The starting design is a helical minibinder of 91 residues, set against a YokE-like PH domain-containing protein from Actinomycetota.

Target sequence: MALKPTMEGMNEAAAQFLEPGEELVTIGWASEKGTKFYYVALTGKRLLIIKLSTFYKVKGAESIPIEELEGVSIYEGFKYALPDAQLISSMVETSLYVKTKDGKKRAFRFARILGLDNKQVPVDIMETLKIGA

Starting design: SVARVARAMRDALFDALVAYGYDPDNLDEFFADAAEGLKEMPPEDIPANVGALFFFVPDDEERRRLFRKFMRDAGFDVDEADRILEEVRNQ

The predicted pose of the binder on its target:
Amino acid sequence: MALKPTMEGMNEAAAQFLEPGEELVTIGWASEKGTKFYYVALTGKRLLIIKLSTFYKVKGAESIPIEELEGVSIYEGFKYALPDAQLISSMVETSLYVKTKDGKKRAFRFARILGLDNKQVPVDIMETLKIGA
Amino acid sequence: SVARVARAMRDALFDALVAYGYDPDNLDEFFADAAEGLKEMPPEDIPANVGALFFFVPDDEERRRLFRKFMRDAGFDVDEADRILEEVRNQ
């Protein structure tokens, strides 16, 4: 059986980085530039970005405190692929666009995953934070 | 061996993914990371986990052809290739 993202696995990974009393608001699996894999989590205080290996081993994490965020938004966009794959990608993935006050920008694509409400995660992050696009 | 599996995986997928528009430098990193993960993977789990990566290839006929090549080159049972891909698809 192949490894895949699960709620249990994501929660276990997040637990490695959460501080005592820090609550997880939502967590999902995302990619950046097609081949970089992450669990992206929102907590009460930060965006926690957990770097994964190709086969889902935790490699580390970075944090973006909520006060350092300038904007979050949802974007359904066109990415490199064959024409058919690009059409499918624009219809089945939801991207979370993150901008920090120092001007840096990231885009995390959340794919549909059986057994998870993964495409809802970026929506929940944006609605919870309510920071300008 | 793990080295044989890693080489077979890359040989089967790299050029196809470049043809689909993936950046070769990102792919180098992706496959190096995958090779490292294979070292810790139980051998019985390798075909399905590598098979999941073949879904980056959108064309089903091409995906099956490339995965059979991987299975053969890596020393796995080629006759199991289509079944493994179907199980991965249905997870």
């Amino acid at each position: 059986m192949a490894l895949k993202p699960t709620m249990e696995g994501m929660n276990e990974a997040a637990a490695q980085f959460l501080e005592p009393g820090e609550e997880l608001v939502t967590i999902g699996w995302a990619s950046e530039k097609g081949t970089k894999f992450y669990y992206v989590a929102l907590t009460g205080k930060r965006l926690l970005i957990i770097k994964l290996s190709t086969f889902y081993k935790v490699k580390g994490a970075e944090s973006i405190p909520i006060e350092e965020l300038e904007g979050v938004s949802i974007y359904e966009g066109f990415k490199y692929a064959l024409p058919d794959a690009q059409l499918i990608s624009s219809m089945v993935e939801t991207s979370l666009y993150v901008k920090t006050k120092d001007g840096k920008k990231r885009a995390f694509r959340f794919a549909r995953i059986l057994g998870l409400d993964n495409k809802q995660v970026p929506v929940d992050i944006m609605e919870t934070l309510k920071i300008g696009a | 061996s793990v080295a044989r599996v890693a080489r077979a995986m890359r040989d089967a997928l790299f050029d196809a993914l470049v043809a689909y528009g993936y950046d070769p430098d990102n792919l180098d990193e992706f496959f190096a990371d995958a090779a490292e993960g294979l070292k810790e993977m139980p051998p019985e789990d390798i075909p399905a986990n590598v098979g999941a990566l073949f879904f980056f290839v959108p064309d089903d006929e091409e995906r099956r052809r490339l995965f059979r090549k991987f299975m053969r080159d890596a020393g796995f049972d080629v006759d199991e290739a289509d079944r493994i891909l179907e199980e991965v698809r249905n997870q």

The binder's second helix lies across target T35, F37 and S53 through F55, forming salt bridges with K57 and K59. Its third helix shares that patch and, along with the binder's last residue, meets the target's N-terminus. All structures and outcomes here are computed, with nothing measured in the lab.

## Round 1: F30K and A48L

Binder F30, in helix 2, rests against target T35, F37 and T54, while A48, in helix 3, touches target M1 and A2. With both replaced, the model finds binding less likely, and the starting design stays. K30 keeps its neighbours and adds hydrogen bonds, but L48 moves to target L3 and the binder shifts. Either replacement could be responsible.

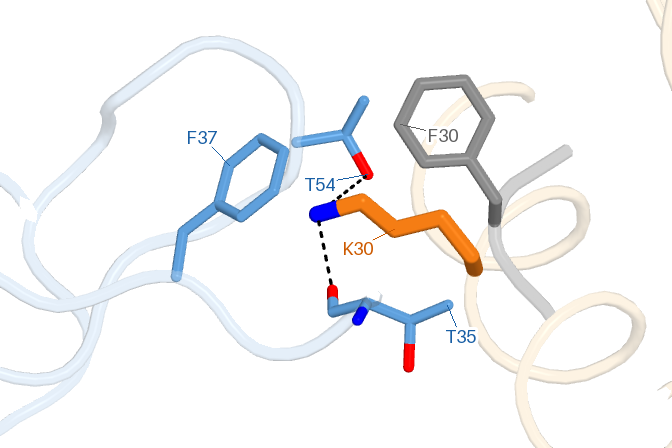
F30K beside target T35, F37 and T54, with the old side chain gray, the new one orange and target residues blue. Here and below, any dashes link polar atoms that lie close in one sampled model; a bond that most other predictions lack is treated as absent in the text.

## Round 2: E40T and V50I

In helix 2, binder E40 forms a salt bridge with target K57; in helix 3, V50 grazes target F55. This variant is more likely to bind, by the model, and becomes the working design. T40 hydrogen-bonds to K57, I50 remains peripheral, and binder D33 now nestles against target K59. These small changes do not clearly explain the gain or single out either replacement.

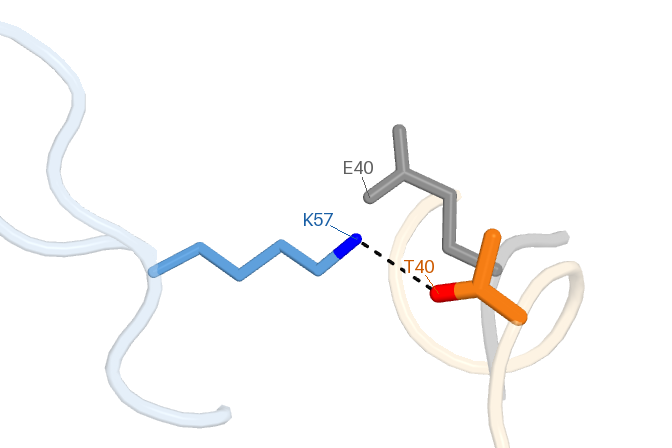
E40T beside target K57.

## Round 3: N49E and F56K

In binder helix 3, N49 hydrogen-bonds to the backbone of target M1 and L3, and F56 leans on target F37. Predicted binding becomes far less likely, and the pair is dropped. The model cannot place the variant reliably. Two new charges against largely nonpolar surfaces may be the cause.

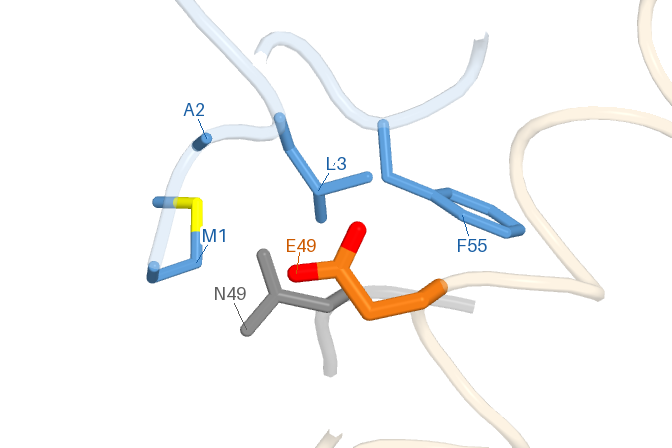
N49E with target M1, A2, L3 and F55.

## Round 4: E29K

Binder E29, in helix 2, pairs with target K51 and K59. Reversing its charge leaves the design far less likely to bind in the model, so E29 stays. Both salt bridges vanish and K29 finds no lasting partner, probably because the target lysines repel it.

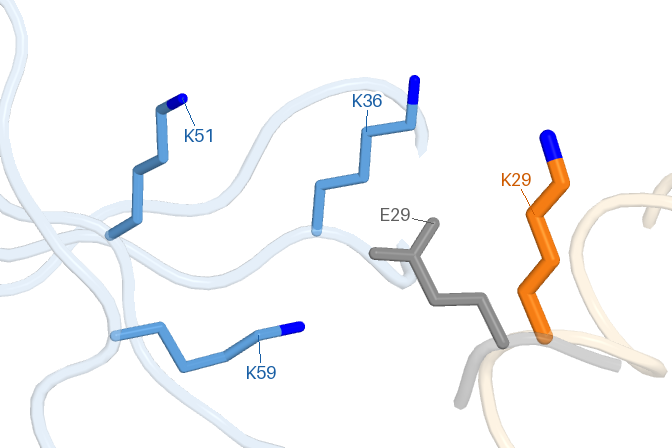
E29K near target K36, K51 and K59.

## Round 5: N49M

Besides its hydrogen bonds, binder N49 fits against target A2, L3 and F55. The model rates the methionine variant far less likely to bind, and it is discarded. M49 keeps those neighbours, but the hydrogen bonds go, the binder shifts and its A48 leaves target M1 and A2. Nonpolar contact apparently cannot substitute for an amide that holds the target's backbone.

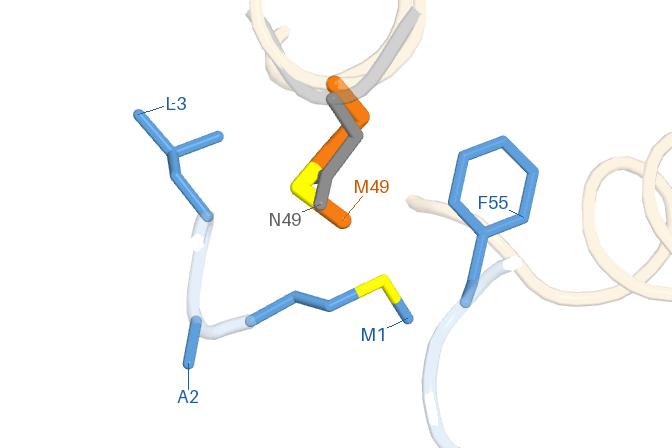
N49M among target M1, A2, L3 and F55.

## Round 6: L38F and V88F

Binder L38, in helix 2, touches target F55, while V88, in helix 5, only brushes target A2. Binding is far less likely by the model, so neither is replaced. No dependable arrangement of the complex emerges. Crowding by either new ring is plausible, but there are no contacts to confirm it.

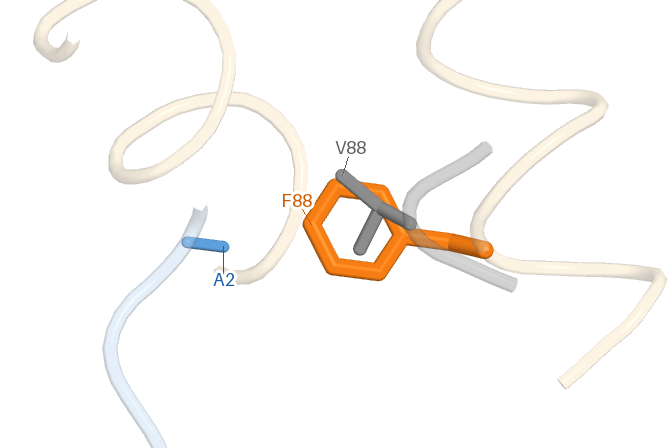
V88F near target A2, with the variant overlaid on the earlier design's pose.

## Round 7: E29D and P58F

Binder E29 bridges target K51 and K59, and loop residue P58 skims target Q86. The replacements make predicted binding less likely and are set aside. F58 gains contact with target I88, but D29 loses both salt bridges. Aspartate may be too short to reach the lysines, although removing the proline could also matter.

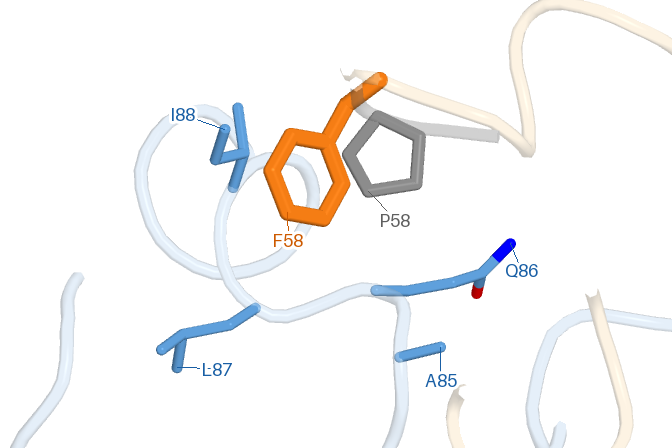
P58F near target A85, Q86, L87 and I88.

## Round 8: N26D

Binder N26, early in helix 2, sits just within reach of target K33, T35 and K36. With aspartate there, the model judges binding more likely, and D26 joins the working design. It forms a salt bridge with K36, suggesting that a negative charge of nearly unchanged shape suits this lysine-rich edge.

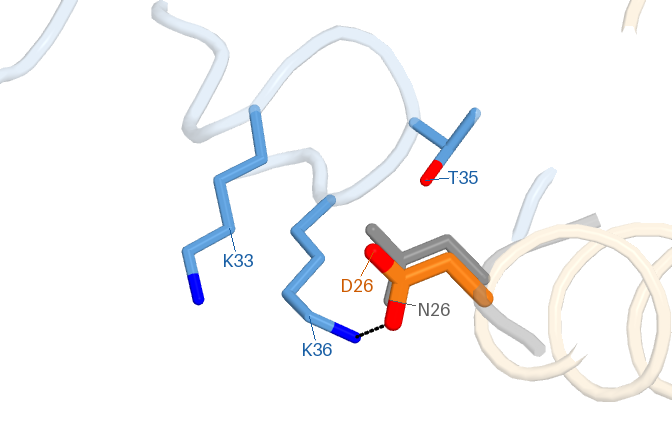
N26D beside target K33, T35 and K36.

## Round 9: F56R

Binder F56 now lies against target F37 and P83. Arginine makes the design less likely to bind, according to the model, and is not kept. R56 still meets F37 and hydrogen-bonds to the backbone of target G34, but loses P83. An aromatic ring probably suits this nonpolar spot better than a flexible, charged chain.

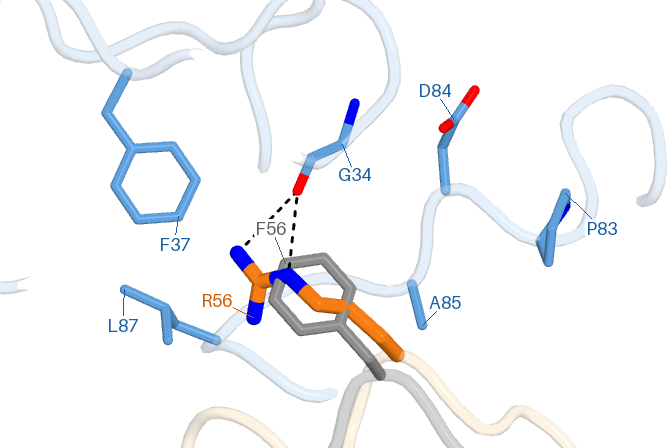
F56R with target G34, F37 and P83.

## Round 10: F30V

The ring of binder F30 spans target T35, F37 and T54. By the model, the valine variant is far less likely to bind, so F30 remains. V30 preserves a backbone hydrogen bond to T54 but none of the packing, and binder A34 loses its own bond to T54. Valine seems too small to cover the patch.

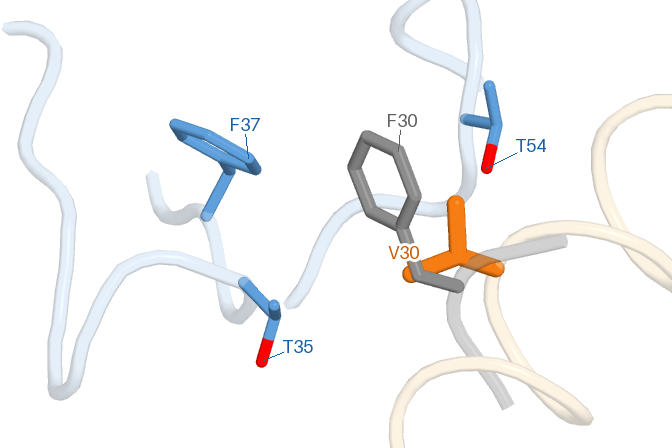
F30V beside target T35, F37 and T54.

## Round 11: G37D

Binder G37, in helix 2, has only glancing contact with target F55. The replacement is more likely to bind in the model and enters the working design. D37 hydrogen-bonds to target S53 and the F55 backbone and lies against F55 and K57, while binder D26 gains a salt bridge to target K33. The side chain appears to fill a gap lined with polar partners.

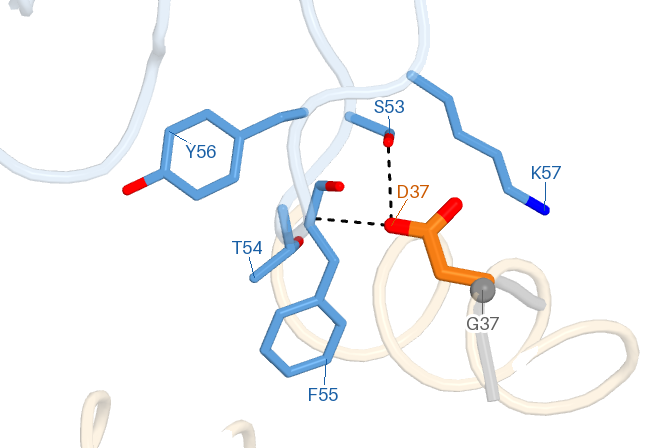
G37D beside target S53 through K57.

## Round 12: A48W and V88S

Binder A48 sits against target M1 and A2, with V88 at the fringe of A2. Modelled binding is less likely, leaving the working design unchanged. Neither new residue holds a contact, and binder N49 and Q91 lose hydrogen bonds to the target's N-terminus. Tryptophan may be too bulky here, though its effect cannot be separated from serine's.

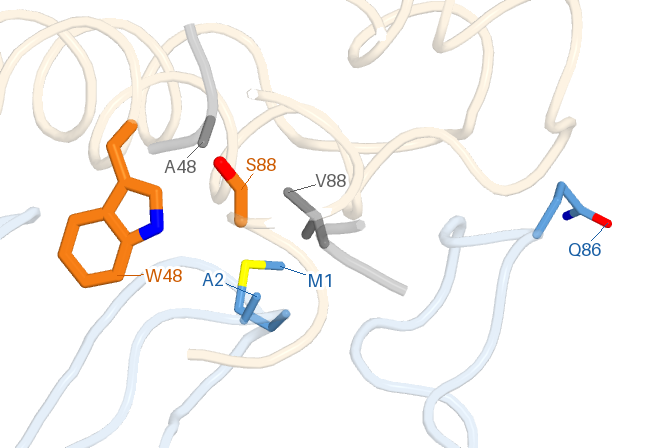
A48W and V88S with target M1, A2 and Q86.

## Round 13: A34S and V88Y

Binder A34, in helix 2, is tucked against target T54 and F55; V88 scarcely reaches target A2. The model makes this pair far less likely to bind, and it is dropped. Y88 meets A2 and S34 hydrogen-bonds to T54, but binder S34 and L38 both lose F55. A hydroxyl may disturb this snug fit, or the tyrosine may be at fault.

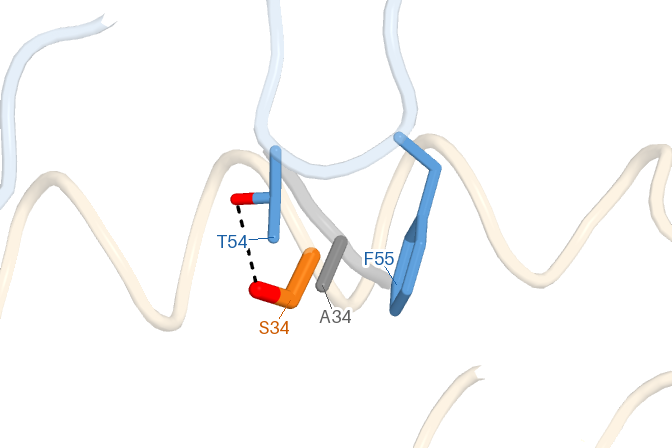
A34S against target T54 and F55.

## Round 14: P58G

Binder P58 now lightly touches target P83. With glycine, the design is about as likely to bind, by the model, and proline is retained. G58 makes no persistent contact, which suggests that this loop side chain contributes little.

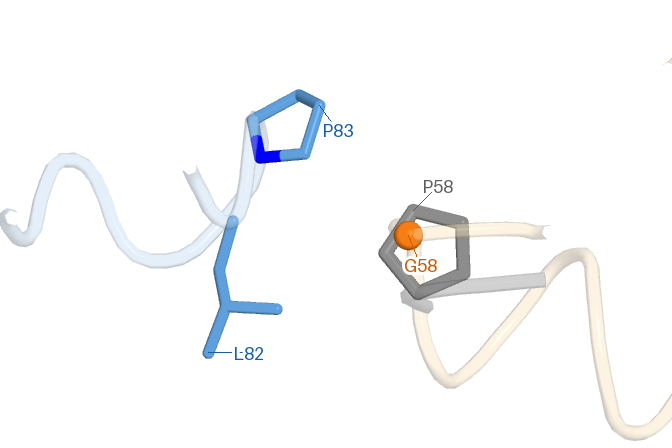
P58G near target L82 and P83.

## Round 15: F56Y

Binder F56 rests on target F37. Adding a hydroxyl leaves the predicted likelihood of binding essentially unchanged, so F56 stays. Y56 trades F37 for target G34 and P83 and hydrogen-bonds to the G34 backbone. Arginine makes that bond too, so the retained ring is the likelier reason tyrosine is tolerated.

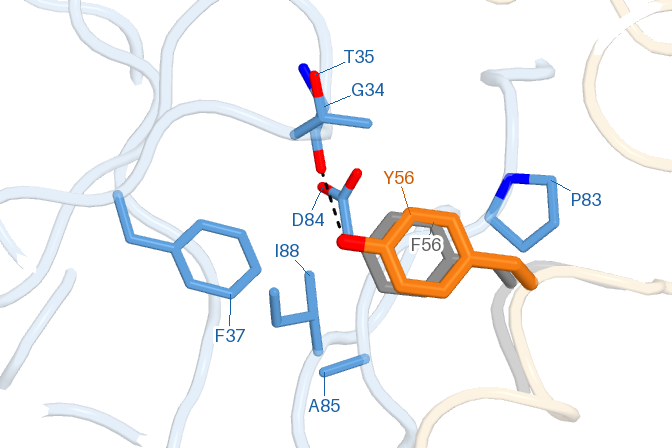
F56Y with target G34, F37 and P83.

## Round 16: R89Y and Q91L

Binder R89, in helix 5, has no stable target contact, whereas terminal Q91 touches target M1 and A2 and hydrogen-bonds to the A2 backbone. The variant is less likely to bind in the model and is not adopted. Y89 stays unengaged, and L91 only grazes the target. The lost glutamine contacts are a plausible cause, though neither replacement is tested alone.

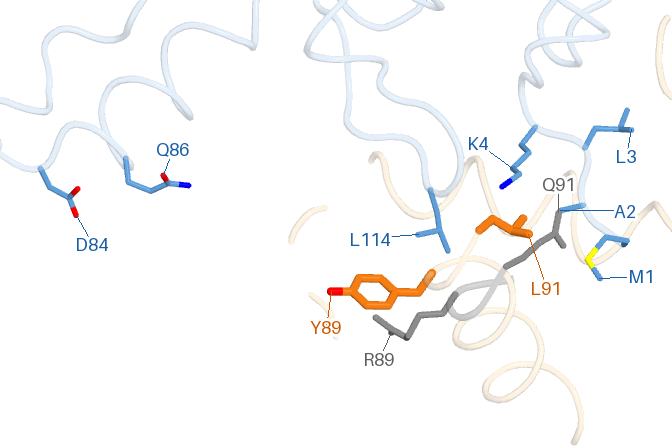
Q91L and R89Y with target M1, A2, K4 and L114.

## The final design and what the target wants

The best design carries E40T, V50I, N26D and G37D, and by the model it is far more likely to bind than the start.

Final design: SVARVARAMRDALFDALVAYGYDPDDLDEFFADAAEDLKTMPPEDIPANIGALFFFVPDDEERRRLFRKFMRDAGFDVDEADRILEEVRNQ

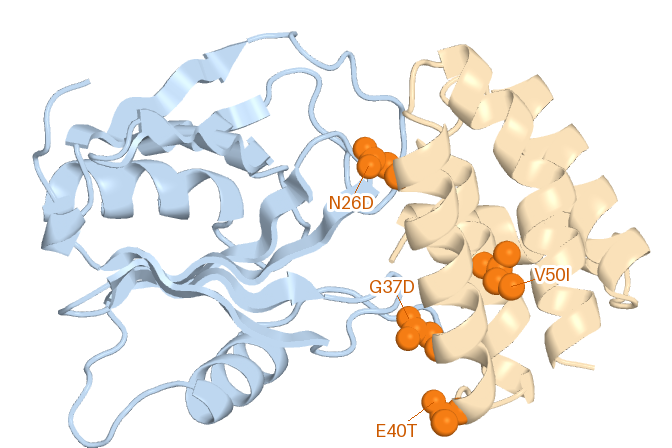
The final complex, with the target pale blue, the binder pale orange and side chains that differ from the start as orange spheres.

The predictions favor a nonpolar centre over target F37, T54 and F55, built from a large ring at binder position 30, a small alanine at 34, and L38, M41 and L53 around target F55. Binder position 56 accepts phenylalanine or tyrosine.

Around that centre, they favor acidic residues on helix 2: D26 for target K33 and K36, the longer E29 for K51 and K59, D33 for K59, and D37 for S53 and the F55 backbone. The target's N-terminus is best held by the amide of binder N49, probably helped by Q91.

The predictions argue against positive charge at binder positions 29 and 56, a small side chain at 30, and a nonpolar one at 49. Bulk at 38, 48 or 88 and serine at 34 also look unfavorable, though that evidence comes only from paired replacements.